Q: What is the target, and where does the binder sit?

A: It is a methyltransferase, possibly just one domain of it. A 74-residue minibinder lies against a patch of helices and neighbouring loops. All structures and binding changes here are computational predictions, not observations.

Q: The target sequence is: MILQGDALEELRKLPDKCCSVCVTSPPYYNARDYGVADQLGTESSPEEYTCKLVEIFREVTRVLKDDGTLWLNIGDSYARHIEDGGIKRKDLIGIPWLLALALRSDGWYLRADIIWNKPNAMPESAKDRPARSHEYVFLLSKAAAYYYDAEAVKELAVGYDPKKPGRKRGNAKTFRGGTAYTHDQAKANSSEVDRGSHGLQRNETGKRNRRDVWTIATRPYKGAHLSTFPEELAKICILAGSKPGDTVLDPFSGSGTTGAAALKEGRNYIGIEINPDTCKIQEQRLAEAAQEGAKP

The starting binder is: GRSRRRFRRVMRELLKLRREFRKYKKQGDKKGMRRILNKLKKILRNPSSRNPDVLAILLIMMIRRVRRAIRRAS

The two are predicted to dock like this:
Amino acid sequence: MILQGDALEELRKLPDKCCSVCVTSPPYYNARDYGVADQLGTESSPEEYTCKLVEIFREVTRVLKDDGTLWLNIGDSYARHIEDGGIKRKDLIGIPWLLALALRSDGWYLRADIIWNKPNAMPESAKDRPARSHEYVFLLSKAAAYYYDAEAVKELAVGYDPKKPGRKRGNAKTFRGGTAYTHDQAKANSSEVDRGSHGLQRNETGKRNRRDVWTIATRPYKGAHLSTFPEELAKICILAGSKPGDTVLDPFSGSGTTGAAALKEGRNYIGIEINPDTCKIQEQRLAEAAQEGAKP
Amino acid sequence: GRSRRRFRRVMRELLKLRREFRKYKKQGDKKGMRRILNKLKKILRNPSSRNPDVLAILLIMMIRRVRRAIRRAS
């Protein structure tokens, strides 16, 4: 379902605790022109941008179930002008951490600072610093205890070959029960409870708990000029943060990346988008994704 | 609790003061901008709860922006 309108206004119309997970990428600060007056991301200051987003995400906490999570994709930008609130030209503005810390102060639990590594990031011409090639995905939860399906998002261990499981030892002391990662250590270091675990059985699948640096290429939808995070990124967040049949929320839905990923994974979707032309692009994308998700 | 309520109140006040500041700046109303500056300074000086760091950063950023606007208006 797509709601055309202002994010905060449309969120206020939603019932309490009607969504399981929020996966979103708000318009980035210092973006030029989004074609709508007073659109988020066109603020004249980082402090105004931060305050407005905190208010919006406060409303998201009301809409989320008690064990709900927020997966927030946000990138930084460099200051273009001298002395924007004490930020010098060419300084990083610090938007991701300003926002994350403000959300934590507003009552969110800040649980992860995932790095989205973009291997196909655009080249930069600056000669006096490294080229920027990453963004953040912050994991925030409504409460201390939250839903997280670690099994659904496990990753293949580096160098694992299922045809040669004996050669994938990783660490010689970890094979066949002589590991530095014992059953007791694994329990102490994980929120995931491995009750039926056979310490030796972790090598059977070649999978490990998903780490917090995700290398995923950018992929725009059918030439849409509004770039958001890729469906692969949204899929990981959706699989970790929800069950099939749950409702996924995106208050800054854009061209529908989160919605497409949600429908393909058998979830329901609520997206909010202020720009009517972008809503039309999203409608077509969701119709295509619904056909794929409905396949037996 | 008490810290979260103060944080939320100040964040809302910052948005209100920002809107008022934009009006005064457009009008060239130096006295109005000075009123905004004094309100921001008062918020910053009041003891916040035990965790004011991000709030202090946001307040200082806005104060510097208002001071610059006052200087340019003269």

How do they meet?

A: The binder's first helix runs past target Glu48, Cys51, Arg58 and Asp106. Its third helix meets target Glu47, Leu98, Ala102 and the loop around Asp84. Each variant is compared with the baseline, the best binder so far.

Q: If binder Arg12 goes to Asp and Met62 to Phe, is predicted binding stronger or weaker?

A: Stronger, and both substitutions enter the baseline. Arg12 sits near the like charge of target Arg58, whereas Asp12 forms a salt bridge with it. Phe62 still rests against target Glu47, without Met62's backbone hydrogen bond. Turning repulsion into attraction plausibly helps, though neither substitution is tested alone.

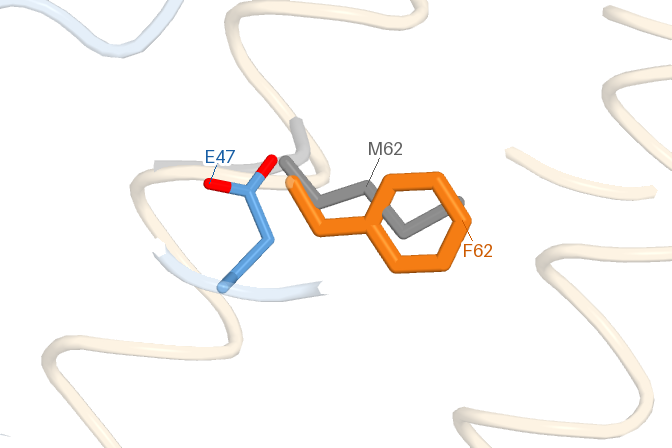
Binder Met62 to Phe beside target Glu47, with the old side chain gray, the new one orange and the target blue. The close-ups each come from a single predicted structure, whose polar contacts are dashed; the text goes by what most predictions agree on, which may be fewer bonds.

Q: Do Leu15 to Gln and Arg64 to Ile strengthen modelled binding?

A: No, it gets far weaker. In the baseline, Leu15 touches target Cys51 and Lys52, and Arg64 touches target Gly85. The variant cannot be placed reliably, so its contacts offer no explanation.

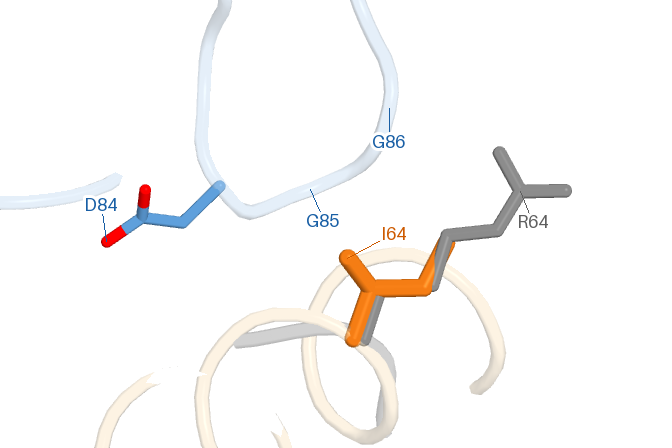
Binder Arg64 to Ile, overlaid on the earlier pose, near target Asp84, Gly85 and Gly86.

Q: With Arg22 to Pro, Arg65 to Phe and Arg72 to Asp, is binding tightened or loosened?

A: Loosened, by the look of the prediction. Pro22 gives up a salt bridge to target Glu48, and Phe65 loses those to target Glu47 and Glu83. Position 72 has no steady contact either way. The lost charge pairs may outweigh new contacts from binder Arg18 and Leu58, and proline may also strain the helix.

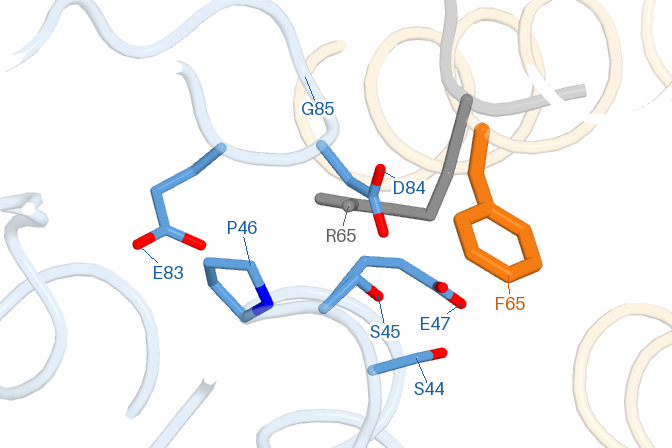
Binder Arg65 to Phe near target Ser45, Glu47, Glu83 and Asp84.

Q: Is the variant with Leu58 to Ile and Arg64 to Asn an improvement or a regression?

A: A predicted regression. Leu58 sits against target Glu47 and Thr50, which Ile58 only grazes, while Asn64 keeps the contact with target Gly85. Isoleucine branches closer to the backbone and may fill this space less well.

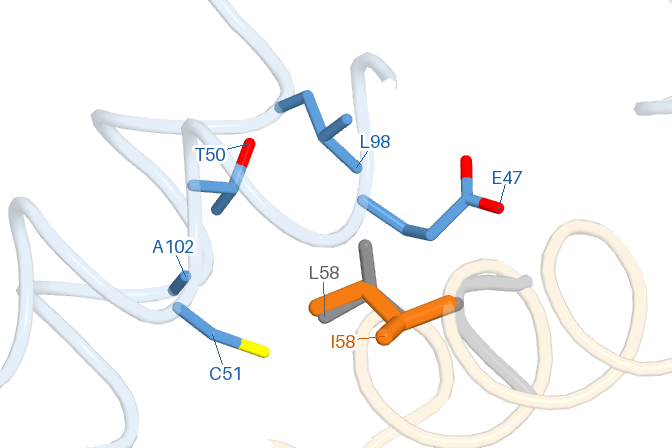
Binder Leu58 to Ile among target Glu47, Thr50, Cys51, Leu98 and Ala102.

Q: Is the binder worse after Phe7 to Asn, Arg8 to Glu and Arg65 to Tyr?

A: Yes, it is predicted to bind far worse. Asn7 loses the ring's contacts with target Ala102 and Asp106, Glu8 cannot form a salt bridge with that aspartate, and Tyr65 forfeits the bridges to target Glu47 and Glu83. The whole binder shifts, making blame hard to assign.

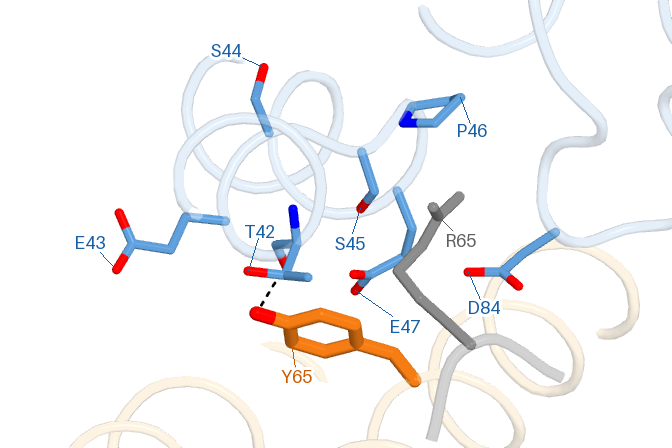
Binder Arg65 to Tyr near target Ser45, Glu47 and Asp84.

Q: How does a variant with Arg8 to Lys and Met11 to Glu compare with the baseline?

A: It is expected to underperform badly. No dependable pose emerges. In the baseline, Arg8 binds both the side chain and backbone of target Asp106, and Met11 covers target Cys51 and Val54. Lysine may not reproduce that geometry, and glutamate probably suits the nonpolar patch poorly.

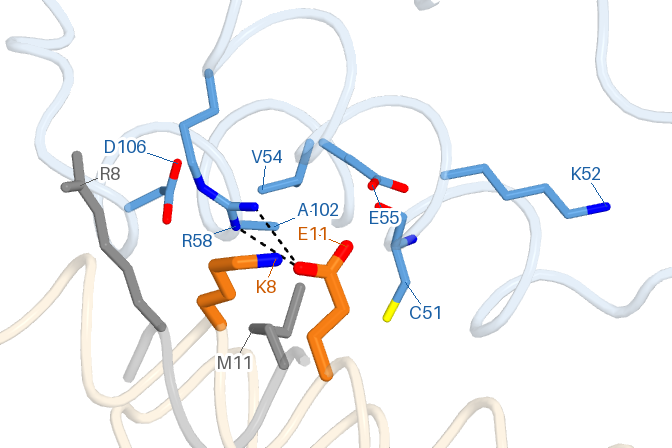
Binder Met11 to Glu and Arg8 to Lys near target Cys51, Val54, Arg58 and Asp106.

Q: Would Arg8 to Phe with Leu58 to Lys give a stronger or weaker binder?

A: Far weaker, as computed, and its placement is uncertain. Phenylalanine cannot supply arginine's bonds to target Asp106, and lysine brings a charge where leucine fits against target Glu47 and Thr50. Either could be responsible.

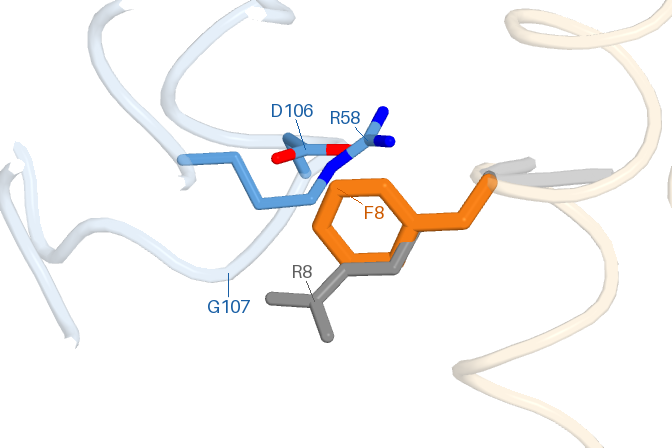
Binder Arg8 to Phe, overlaid on the earlier pose, near target Arg58, Asp106 and Gly107.

Q: Do Met11 to Val, Glu13 to Leu and Arg22 to Lys strengthen binding?

A: Yes, predicted binding strengthens, and all three carry forward. Val11 keeps target Cys51 but lets go of target Val54. Lys22 preserves the bridge to target Glu48, although near the positive target Lys52, and position 13 has no lasting contact before or after. Binder Leu58 now reaches target Leu98, but the contacts do not clearly explain the gain.

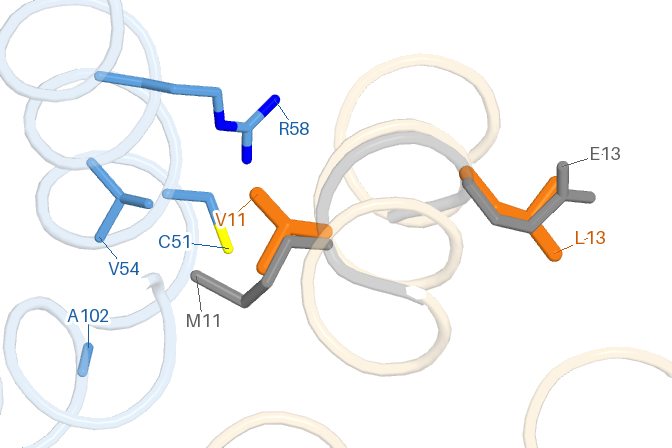
Binder Met11 to Val and Glu13 to Leu, with target Cys51, Val54, Arg58 and Ala102.

Q: With Arg8 to Lys, Val11 to Ala and Leu15 to Phe, does binding tighten or loosen?

A: It loosens greatly in the model, leaving no trustworthy pose. The original residues span target Asp106, Cys51, Lys52 and Glu55. Alanine may be too small or phenylalanine too bulky, and Lys8 again appears in a large loss without being isolated.

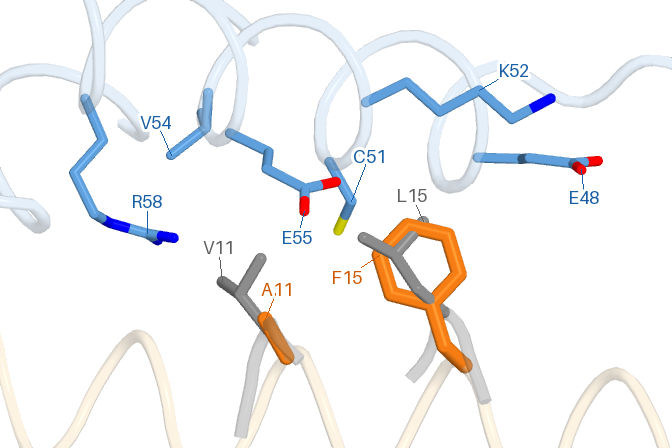
Binder Leu15 to Phe and Val11 to Ala near target Cys51, Lys52, Val54 and Glu55.

Q: Is Phe62 to Arg with Arg64 to Tyr an improvement or a regression?

A: A large computed regression. Arg62 adds a salt bridge to target Glu47, and Tyr64 still touches target Gly85. However, binder Lys22 loses its bridge to target Glu48, and binder Met61 leaves target Ile87. An added charge pair evidently guarantees nothing.

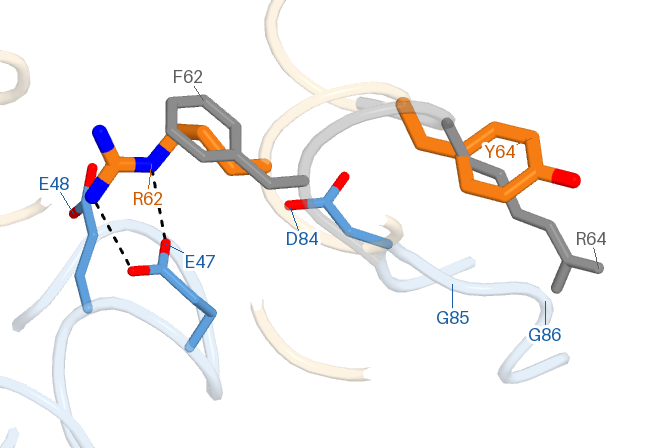
Binder Arg64 to Tyr and Phe62 to Arg near target Glu47, Glu48 and Gly85.

Q: Is the binder worse after Val54 to Ser and Arg64 to His?

A: Yes, far worse by prediction, with no reliable placement. In the baseline, binder Val54 nestles against target Leu101 and Ala102, a nonpolar surface that probably suits serine poorly. Replacing Arg64 beside target Gly85 may also contribute.

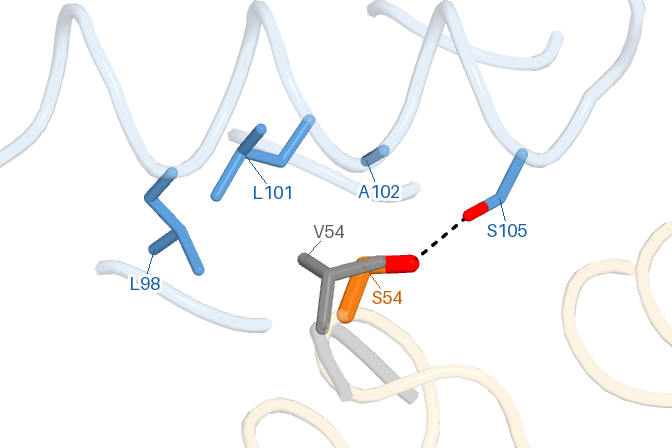
Binder Val54 to Ser near target Leu98, Leu101, Ala102 and Ser105.

Q: How do Leu15 to Asn and Arg65 to Leu affect the binder?

A: It is expected to fall far below the baseline. Asn15 only brushes target Cys51, Lys52 and Glu55, where leucine fits closely. Leu65 loses the bridge to target Glu47 and the contact with target Asp84. Both helices seem to lose grip.

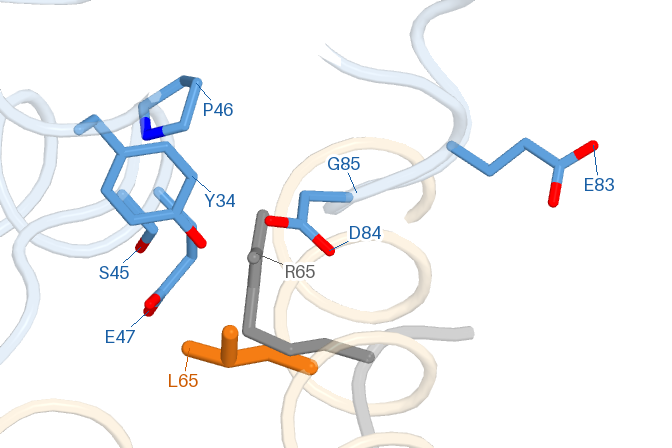
Binder Arg65 to Leu near target Ser45, Glu47, Glu83 and Asp84.

Q: With Leu58 to Asn, Met61 to Ala and Phe62 to Gln, would you call the binder stronger or weaker?

A: Much weaker, as modelled, and its pose is unresolved. The original trio covers target Pro46, Glu47, Thr50, Ile87 and Leu98, so smaller or polar replacements probably strip away much of the third helix's packing.

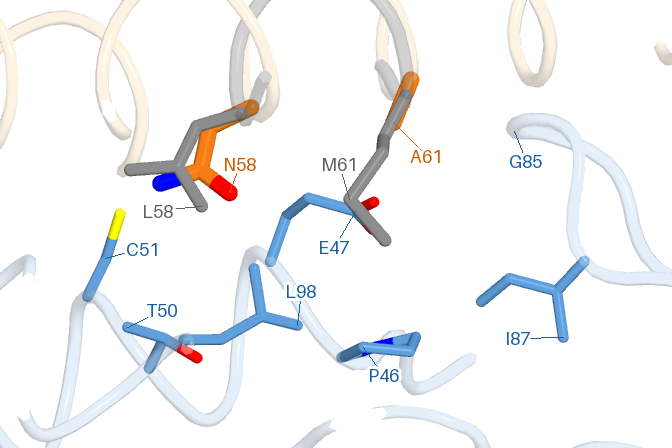
Binder Met61 to Ala and Leu58 to Asn near target Pro46, Glu47, Thr50, Ile87 and Leu98.

Q: Do Arg4 to Met and Lys22 to Asn strengthen binding?

A: No, predicted binding gets far weaker. Met4 keeps the contacts with target Asp106 and Gly107, but Asn22 scarcely reaches target Glu48. Target Glu47 also exchanges its bridge to binder Arg65 for one to binder Arg18. Losing the charge pair at position 22 is a plausible cause.

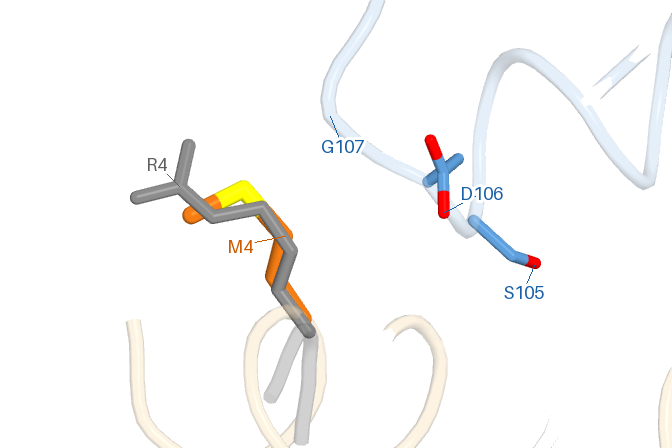
Binder Arg4 to Met beside target Ser105, Asp106 and Gly107.

Q: With Arg18 to Phe and Ile57 to Ser, is binding tightened or loosened?

A: Greatly tightened, according to the prediction, and both join the baseline. Phe18 trades a salt bridge with target Glu48 for broader packing across target Glu47, Glu48 and Cys51. Ser57 loses only a glancing contact with target Leu98. Binder Arg65 and Arg72 gain bridges to target Glu83 and Asp84, respectively. The ring's coverage may drive the gain, but Ser57 could share the credit.

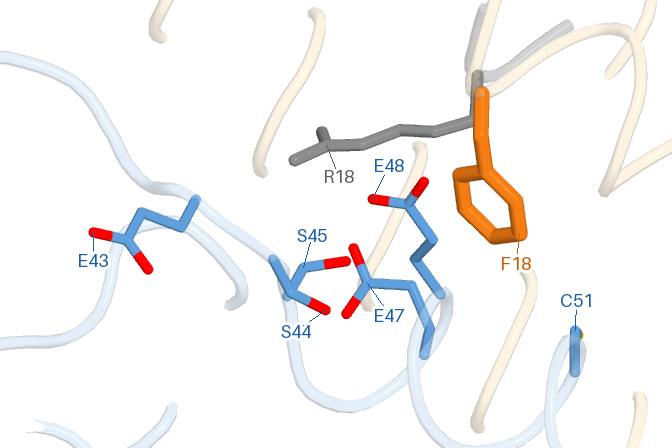
Binder Arg18 to Phe near target Glu47, Glu48 and Cys51.

Q: Is Arg4 to His with Arg72 to Leu an improvement or a regression?

A: Neither; it is predicted to perform on par, so the baseline stays. His4 gains a hydrogen bond to the backbone of target Ser105, while Leu72 loses the bridge to target Asp84 and binder Arg8 loses its bridge to target Asp106. These changes may cancel, or each may matter little.

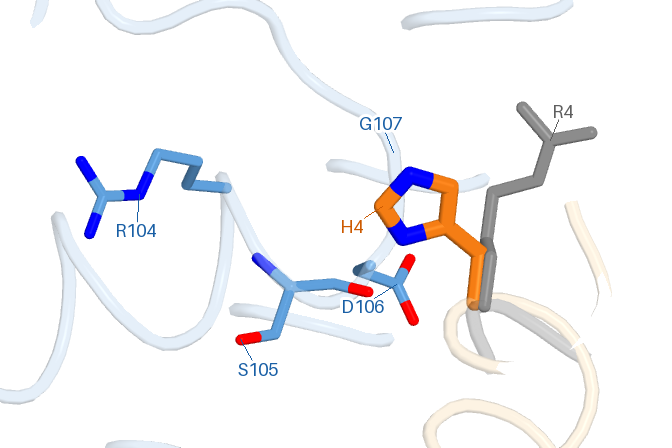
Binder Arg4 to His beside target Ser105, Asp106 and Gly107.

Q: Which design is best overall?

A: The one carrying Val11, Asp12, Leu13, Phe18, Lys22, Ser57 and Phe62, predicted to bind far better than the start, with a confidently modelled interface. Its sequence is: GRSRRRFRRVVDLLLKLFREFKKYKKQGDKKGMRRILNKLKKILRNPSSRNPDVLASLLIMFIRRVRRAIRRAS

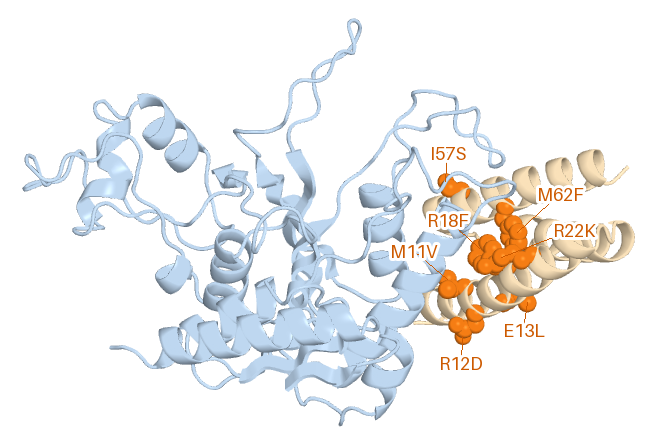
The final complex, with the target pale blue, the binder pale orange and side chains that differ from the start as orange spheres.

Q: What does this target want from a binder?

A: The predictions favor a nonpolar centre with matching charges around it, though substitutions come in groups, so each position's role is inferred. On the first helix, Val11, Leu14, Leu15 and Phe18 surround target Cys51, and Phe7 covers target Ala102. On the third, Val54, Leu58, Met61 and Phe62 cover the surface from target Leu101 and Leu98 to Glu47.

Around that centre, they favor an acidic residue at binder position 12 facing target Arg58, and positive residues at 8, 22 and 65 facing target Asp106, Glu48 and the Glu47 and Glu83 pair, respectively. Binder positions 4 and 72 appear more tolerant. The predictions argue against polar or very small side chains in the centre, against removing the charge at 22 or 65, and against replacing Arg8 or Arg64, since every variant that does so fares worse.